# Fitting a nanobody to a cyanobacterial DUF5678 protein

The surface this nanobody covers is made of helices, a stretch of strand and a neighbouring loop. It offers leucine, valine and tyrosine side chains, some charged groups, and exposed backbone that can form hydrogen bonds. The target is a DUF5678 domain-containing protein from Cyanophyceae, possibly just one domain of it.

Target sequence: MSMSEISVEELAGILEKDNQWLADHYDDLIQKYPGKTVAIENGEVVAVGNDYGDVYRPFLKEKRLVMPLVVEVPHPDDRHDGVLLSFR

Starting nanobody (VHH): QVQLVESGGGLVQAGGSLRLSCAASGSISILDRMGWYRQAPGKQRELVAAINWQGLTAYADSVKGRFTISRDNAKNTVYLQMNSLKPGDTAVYYCNLLEGGALGRVHYWGQGTQVTVSS

Co-folded model of the target and the binder:
């Protein structure tokens, strides 16, 4: 399927699926990647780094319809209730 | 922070055309895409058209062939050319910018511009 052929419904579905996966796996990310930035695609961590821009920027160079979901993972001590609400 | 300012809405007869503009200002770190949503009275806001950072576009089936989204990268401005307008296109149109942010994806919204299509 060419990138120009995706519907807005499919695009919205990808965004919602990523948000739901993050909500379901946020505690696992905190355990595995505390203080790191991760990129998530199709339910998998596809990149890890120390800085948001360094993780995100290489994907900008790839031909893609949708960027991976990139999130900074807090340290356990810095975690606050309600952080997951910003992903809705 | 990012601010979005829409313009170009108004009243038009069915079959007519309008061109919406949206200028983004402020600090934009990683731009993923810009787009247009619309919301008619009593309905949920729906995505109408989007253009990503590479210029690839997506359209709702209800507007394909009639609406064209375009972007001026030098000005962080997006346009929606709306042709062959129908009364069912009547809605408040919202500009949207999706930024890659530290807490995932962050949406910014304009205040909206009214489009009214009379029969």
């Amino acid at each position: 399927m060419s990138m120009s052929e995706i519907s807005v419904e499919e695009l919205a579905g990808i965004l919602e699926k990523d948000n739901q996966w993050l909500a379901d796996h946020y505690d696992d990310l905190i355990q595995k990647y505390p203080g790191k930035t991760v990129a998530i695609e199709n339910g998998e961590v596809v990149a890890v780094g120390n800085d948001y821009g360094d993780v995100y920027r290489p994907f900008l160079k790839e031909k893609r319809l949708v960027m991976p979901l990139v999130v900074e993972v807090p340290h356990p001590d810095d975690r606050h209730d309600g952080v997951l609400l910003s992903f809705r | 922070q990012v601010q979005l300012v829409e313009s170009g809405g108004g009243l038009v007869q069915a079959g007519g055309s309008l061109r919406l503009s949206c200028a983004a200002s402020g600090s934009i770190s990683i731009l993923d895409r810009m787009g247009w949503y619309r919301q008619a009275p009593g309905k949920q806001r729906e995505l109408v058209a989007a253009i990503n950072w590479q210029g690839l576009t997506a359209y709702a089936d209800s507007v394909k062939g009639r609406f064209t989204i375009s972007r001026d990268n030098a000005k962080n401005t997006v346009y929606l050319q709306m042709n062959s307008l129908k009364p069912g296109d009547t809605a408040v149109y919202y500009c949207n910018l999706l930024e890659g942010g530290a807490l995932g994806r962050v949406h910014y919204w304009g205040q909206g511009t009214q489009v009214t299509v009379s029969s």

Residues are numbered sequentially along each chain, not by an antibody scheme. Every structure and outcome here comes from computer prediction, and no binding has been measured.

A script picks the mutations, always in the nanobody. Each variant is built on and compared with the template, meaning the best design so far. At the start, the nanobody's CDR1 lies against target Tyr52 and Tyr56, CDR2 follows the target loop from Glu62 to Met67, and CDR3 reaches target Leu15, Asp18, Leu69 and Glu72.

## 1. What happens when Asp32 goes to Asn and Arg105 to Phe?

Predicted affinity stays about level, so the template is kept. In CDR3, Arg105 forms a salt bridge with target Asp18 and a hydrogen bond to the Met67 backbone. Phe gives up both, but still rests on target Leu15 and Leu69, adds Asn19, Met67 and Pro68, and bonds to Asn19 through its backbone. Ring packing may offset the lost polar contacts. CDR1 position 32 only grazes target Met67 in either form.

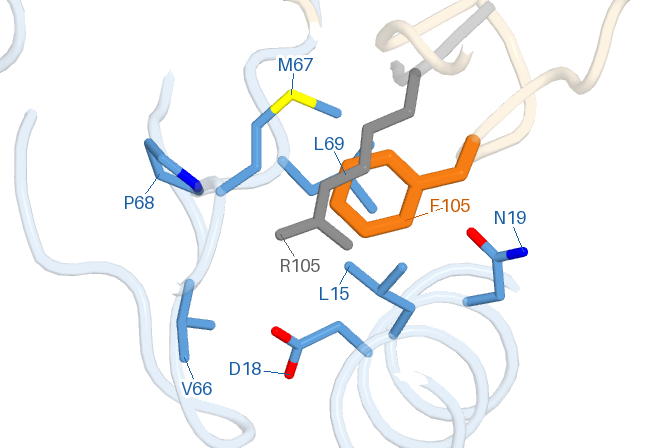
Arg105 to Phe, with the old side chain gray, the new one orange, and target residues including Leu15, Asp18 and Asn19 blue. These views use one predicted model apiece and draw its polar contacts as dashes; the text follows the consensus of the predictions, so the two can differ.

## 2. What do Trp53 to Asp and Gly100 to Ser do?

Together they leave predicted binding essentially unchanged, and neither is kept. Trp53 in CDR2 lies across target Leu60 and Arg64 through Met67, whereas the small, charged Asp just brushes Leu60. In CDR3, Ser100 meets target Tyr56 in place of glycine's backbone bond to Tyr52, and nanobody Lys64 gains a salt bridge with target Glu5. These gains may compensate, or Trp53 may matter less than its size suggests.

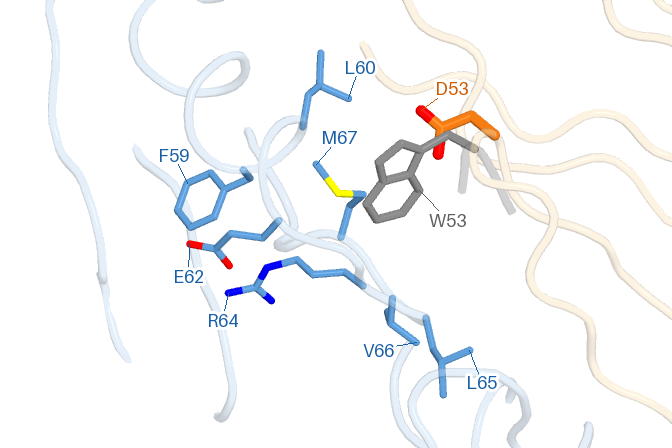
Trp53 to Asp, beside target Leu60, Arg64, Leu65, Val66 and Met67.

## 3. How does CDR3 respond to Leu98 to Val and Ala102 to Pro?

The pair is predicted to improve binding, and this variant becomes the template. Pro102 keeps alanine's packing and backbone hydrogen bond with target Glu72 and adds contact with Tyr52. Its ring may also stiffen the loop in a useful shape. Leu98 only skims target Leu15, and Val98 has no consistent partner here. Proline offers the more visible explanation, but the two mutations are not tested separately.

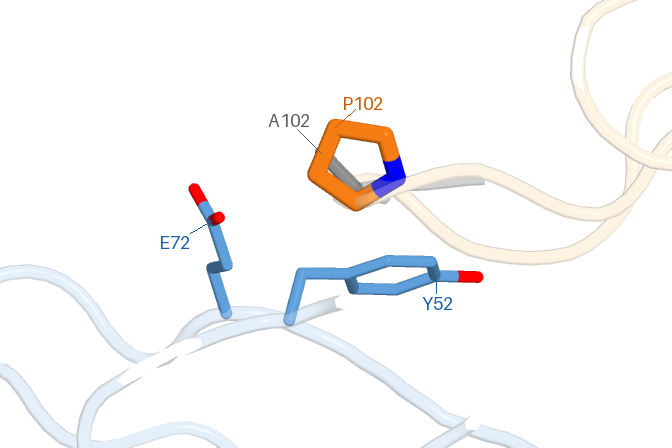
Ala102 to Pro, with target Tyr52 and Glu72.

## 4. Does Thr57 to Ala make a difference?

Predicted affinity hardly moves, and the template keeps Thr57. This CDR2 residue sits at the rim of the interface, where Thr glances off target Ile6 and Ala off Ser4 and Glu5. With so little contact, threonine's hydroxyl and methyl groups seem dispensable.

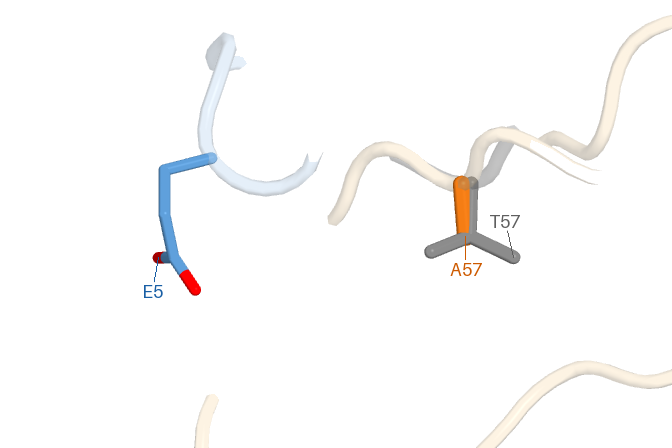
Thr57 to Ala, near target Glu5.

## 5. What follows from changing Arg105 to Leu?

Predicted affinity falls, so Arg stays. Leu loses the salt bridge to target Asp18, the bond to the Met67 backbone and the packing against Leu15 and Leu69, leaving only a faint contact with Tyr56. Being hydrophobic is apparently not enough here: Leu has neither the reach of Arg nor the broad face of Phe.

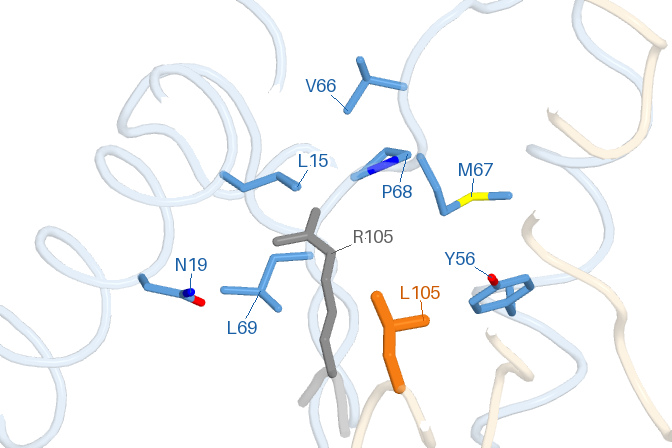
Arg105 to Leu, among target Leu15, Tyr56, Met67 and Leu69.

## 6. What is the effect of Asn52 to Trp?

This mutation is predicted to impair binding severely and is dropped. Asn52 in CDR2 hydrogen-bonds to the backbone of target Arg64 and Leu65 while nestling against Leu65. With Trp, the nanobody can no longer be placed reliably on the target. A compact amide suits exposed backbone, and a bulky indole probably cannot reproduce that close fit.

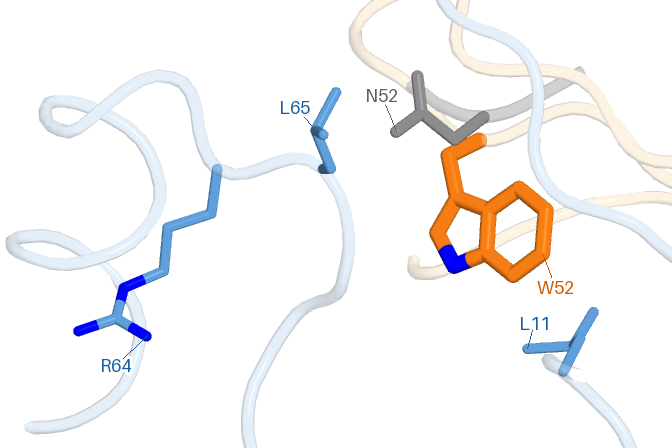
Asn52 to Trp, with target Leu11, Arg64 and Leu65.

## 7. What comes of Leu56 to Glu, Gly101 to Met and Pro102 to Val?

Predicted affinity drops steeply, and the template stands. Leu56 in CDR2 normally lies against target Lys63, Arg64 and Leu65. In CDR3, the Gly101 backbone bonds to target Tyr52, and Pro102 touches Tyr52 and Glu72. The variant has no dependable binding geometry, so its contacts cannot be read. Putting a charge on a packing surface or reshaping the Gly-Pro segment could each be responsible.

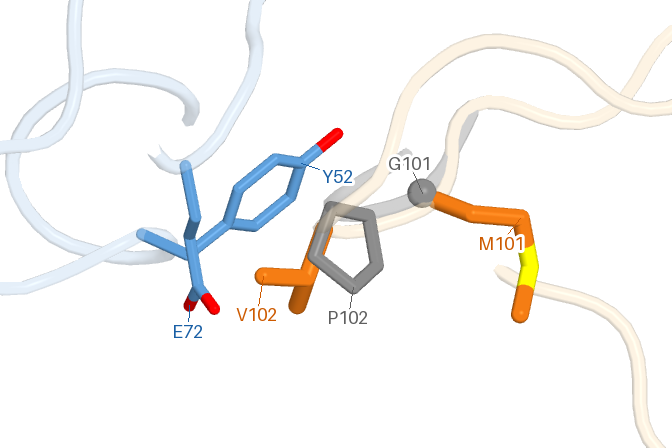
Pro102 to Val and Gly101 to Met, laid onto the earlier design's pose beside target Tyr52 and Glu72.

## 8. How do Ala58 to His and Tyr59 to Met fare?

They are predicted to weaken binding greatly and are not adopted. Both original CDR2 residues make only light contact with target Ile6, Ser7 and Val8, yet the variant's position on the target becomes uncertain. Those contacts do not explain so large a loss. His may need more room than Ala leaves, or Tyr59 may support the nanobody's own structure.

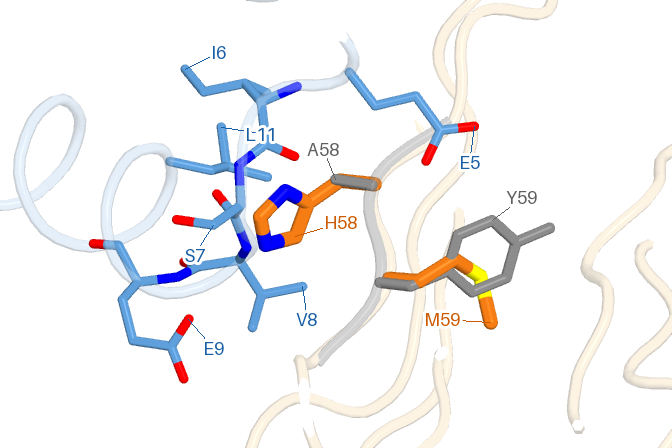
Ala58 to His and Tyr59 to Met, laid onto the earlier design's pose near target Ile6, Ser7 and Val8.

## 9. What about Asn52 to Tyr with Gly104 to Asn?

The modelled result is a large loss of affinity, leaving the template in place. No trustworthy arrangement of the complex emerges. Tyr, like Trp before it, replaces the amide that bonds to the target's Arg64 and Leu65 backbone with a large ring. Gly104 in CDR3 lies loosely along target Leu69 to Val71, where a side chain could also interfere, so the cause may be shared.

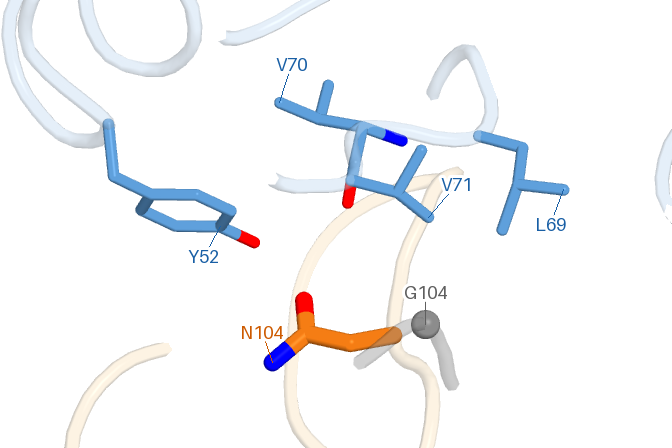
Gly104 to Asn, laid onto the earlier design's pose with target Tyr52, Leu69, Val70 and Val71.

## 10. Where does Arg105 to Thr lead?

It lowers predicted affinity and is set aside. Thr retains just a slight touch on target Leu69, losing arginine's contacts with Leu15, Asp18 and Met67. Although its hydroxyl can form hydrogen bonds, the side chain is probably too short to span this site.

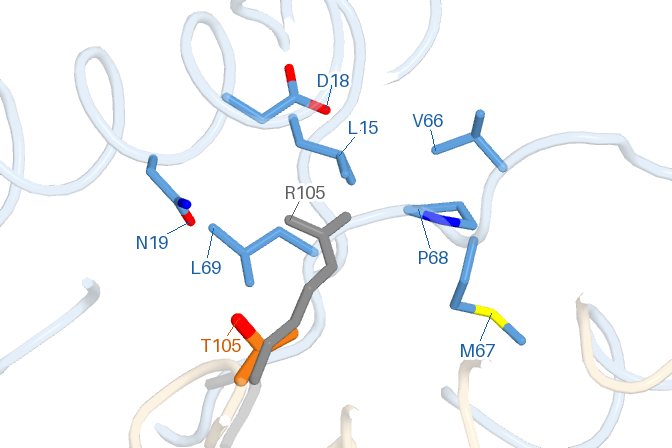
Arg105 to Thr, with target Leu15, Asp18, Met67 and Leu69.

## 11. What changes with Gln54 to Thr?

Binding is predicted to weaken, so Gln54 remains. From CDR2, it hydrogen-bonds to the backbone of target Leu60, Glu62 and Arg64. Thr merely skirts Glu62 to Arg64 and makes none of these bonds. Glutamine's length and terminal amide seem to be what let it reach into the loop.

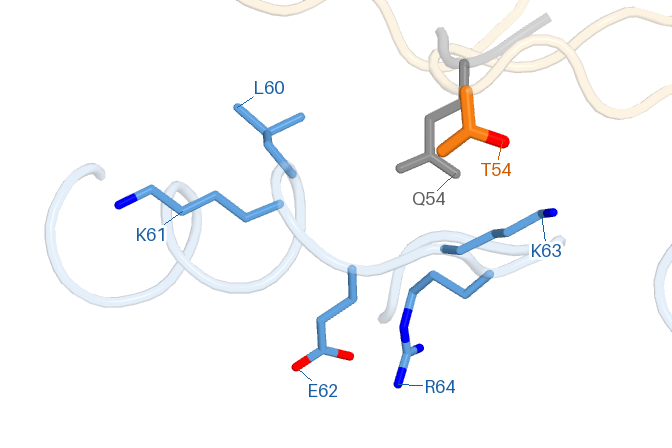
Gln54 to Thr, beside the target stretch from Leu60 to Arg64.

## 12. What results from Gln54 to Asp and Leu56 to Trp?

The combination is predicted to impair binding and is not carried forward. Asp54 loses glutamine's backbone bonds and stays only in loose contact with target Glu62 and Lys63. Asp is shorter than Gln and normally cannot donate a hydrogen bond to a backbone carbonyl. Trp56 preserves leucine's contacts with target Lys63 to Leu65 and adds Ser4. Given the Thr54 result, position 54 is the likelier cause.

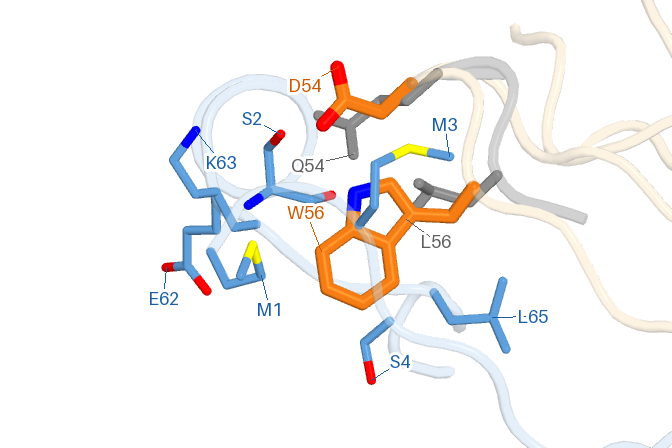
Leu56 to Trp and Gln54 to Asp, with target Ser4, Glu62, Lys63 and Leu65.

## 13. What do Asn52 to Trp, Trp53 to Ile and Gly100 to Leu do together?

Predicted affinity falls sharply, and all three are discarded. The template's Asn52 and Trp53 hold the target around Leu60 and Arg64 to Met67, while Gly100 is lightly engaged with target Tyr52 and Tyr56. The variant finds no convincing placement. Trp52 does the same alone, so this says little about Ile53 or Leu100, except that they do not rescue it.

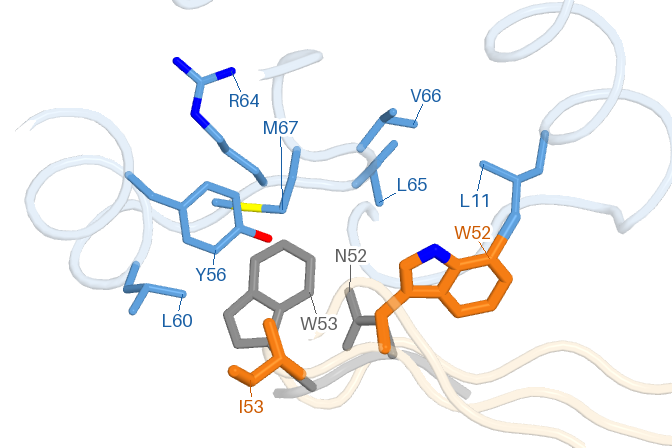
Trp53 to Ile and Asn52 to Trp, with target Leu60, Arg64, Leu65 and Met67.

## 14. What is the outcome of Arg105 to Trp?

Predicted affinity rises markedly, making this the new template. Trp105 spreads over target Leu15, Asp18, Asn19, Met67, Pro68 and Leu69. A hydrogen bond to Asp18 replaces the salt bridge, and its backbone bonds to Asn19, although the bond to Met67 goes. The indole seems to combine a broad face, like that of Phe, with a donor for Asp18, like that of Arg.

Other contacts shift too. Nanobody Leu31 settles against target Tyr56 and Leu60, and framework Leu47 reaches target Leu11, while nanobody Ile30 and Trp53 lose some contact.

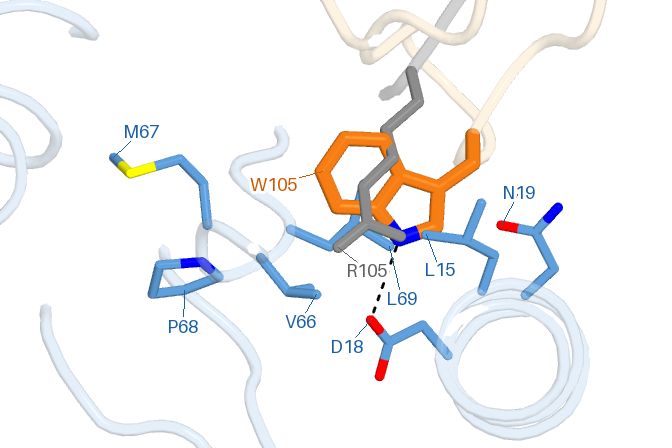
Arg105 to Trp, among target Leu15, Asp18, Asn19, Met67, Pro68 and Leu69.

## 15. How do Ala50 to Leu, Asn52 to Glu and Pro102 to Tyr play out?

A steep decline in predicted binding leaves the template unchanged. Ala50 and Pro102 have only marginal contact in this template, with target Leu11 and Val71 respectively, and the variant cannot be positioned with any certainty. Glu52 lacks the amide donor that probably secures the target's Arg64 and Leu65 backbone. That fits the other replacements of Asn52, though the added bulk at 50 and 102 may contribute.

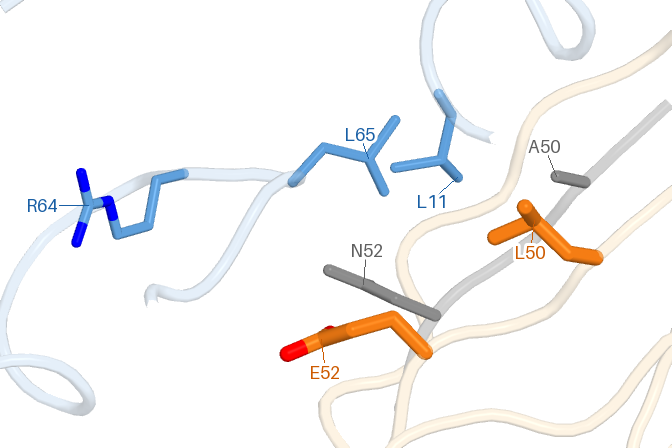
Asn52 to Glu and Ala50 to Leu, with target Leu11, Arg64 and Leu65.

## 16. What happens with Asp32 to Asn, Arg33 to Ile and Glu99 to Gln?

These mutations are predicted to improve binding, and all three enter the template. In CDR1, Arg33 lies against target Leu11, whereas Ile33 meets Val66. An uncharged, branched side chain plausibly suits these nonpolar neighbours better. Positions 32 and 99 have no lasting target contact before or after, so any effect of removing their negative charges is probably indirect. Trp105 loses touch with target Pro68. No single mutation can be given the credit.

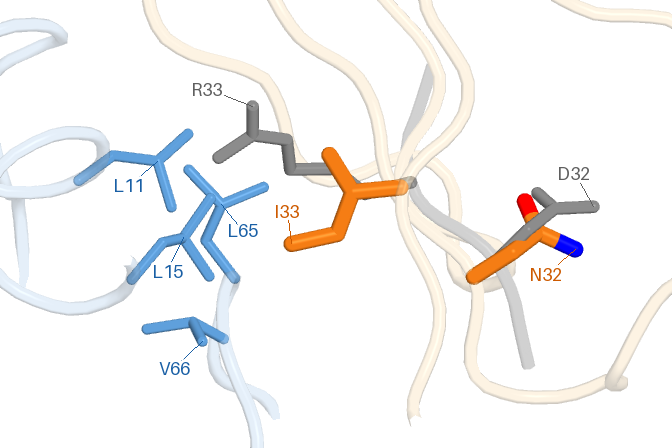
Arg33 to Ile and Asp32 to Asn, with target Leu11, Leu15, Leu65 and Val66.

## 17. What is the effect of Leu31 to Val, Leu103 to Arg and Trp105 to Ile?

Predicted affinity is much lower, and the template is retained. Ile105 still contacts target Leu15, Asn19 and Leu69, but loses Val66 and the hydrogen bond to Asp18. In CDR3, Leu103 rests on target Tyr26, while the charged Arg103 only brushes Leu22. Val31 keeps target Tyr56 but trades Leu60 for Met67, and Ile33 leaves Val66. Several hydrophobic contacts erode together, so the loss cannot be assigned to one site.

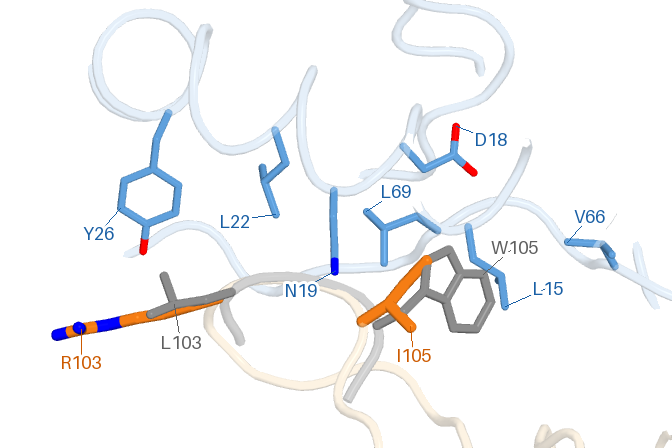
Trp105 to Ile and Leu103 to Arg, with target Leu15, Asp18, Leu22, Tyr26 and Leu69.

## 18. What comes of Leu31 to Ile, Ala58 to Tyr and Trp105 to Tyr?

The set is predicted to impair binding substantially and is not kept. Tyr105 covers much the same surface as Trp, but bonds to the target's Met67 backbone instead of Asp18. Ile31 keeps target Tyr56 and Leu60 and adds Met67. Tyr58, far larger than Ala, reaches target Leu11 and bonds to the Leu65 backbone, while nanobody Asn52 loses its hold on Leu65 and Ile33 loses Val66. The new contacts may come at the expense of better ones, though no mutation is isolated.

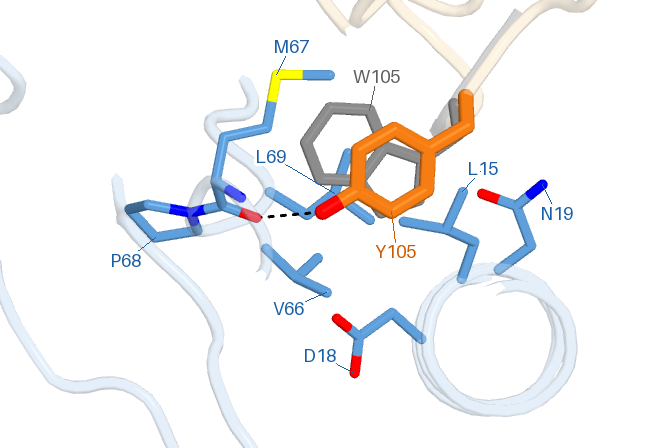
Trp105 to Tyr, with target Leu15, Asp18, Asn19, Met67 and Leu69.

## What does this target want from a binder?

The best design overall is variant 16, which carries Asp32 to Asn, Arg33 to Ile, Leu98 to Val, Glu99 to Gln, Ala102 to Pro and Arg105 to Trp. Its predicted binding is far better than that of the starting nanobody, and its interface is modelled with confidence.

Final nanobody: QVQLVESGGGLVQAGGSLRLSCAASGSISILNIMGWYRQAPGKQRELVAAINWQGLTAYADSVKGRFTISRDNAKNTVYLQMNSLKPGDTAVYYCNLVQGGPLGWVHYWGQGTQVTVSS

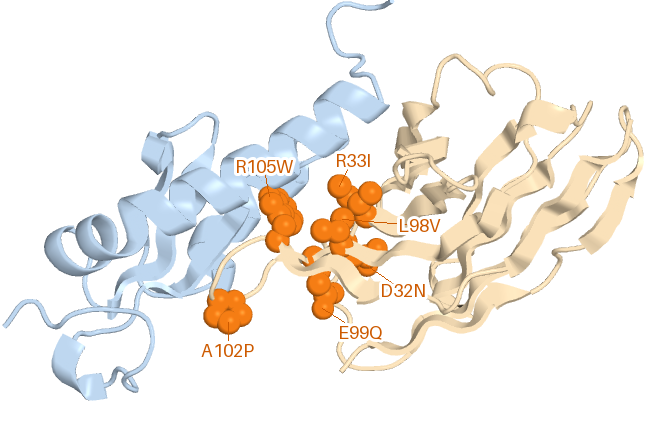
The whole final complex, with the target pale blue, the nanobody pale orange and the side chains that differ from the start as orange spheres.

The predictions favor a large aromatic side chain with a hydrogen-bond donor at nanobody position 105. Trp covers target Leu15, Val66 and Leu69 while bonding to Asp18, and it provides the clearest gain from a single mutation. In CDR2, they favor the amides of Asn52 and Gln54, which engage the backbone of the target loop from Glu62 to Leu65.

Around these anchors, the favored design places hydrophobic side chains: Leu31 on target Tyr56 and Leu60, Ile33 on Val66, Leu47 on Val8 and Leu11, Trp53 on Leu60, Leu56 along Lys63 to Leu65, Val98 on Leu15, and Leu103 on Tyr26. Their individual contributions are not established, nor is that of Pro102. Position 57, and perhaps 53, appears tolerant of change.

The predictions argue against smaller, nonaromatic residues at 105, bulk at 52 and shorter side chains at 54. Large residues at 58 and changes to Gly101 or Gly104 also call for caution, although they appear only alongside other mutations.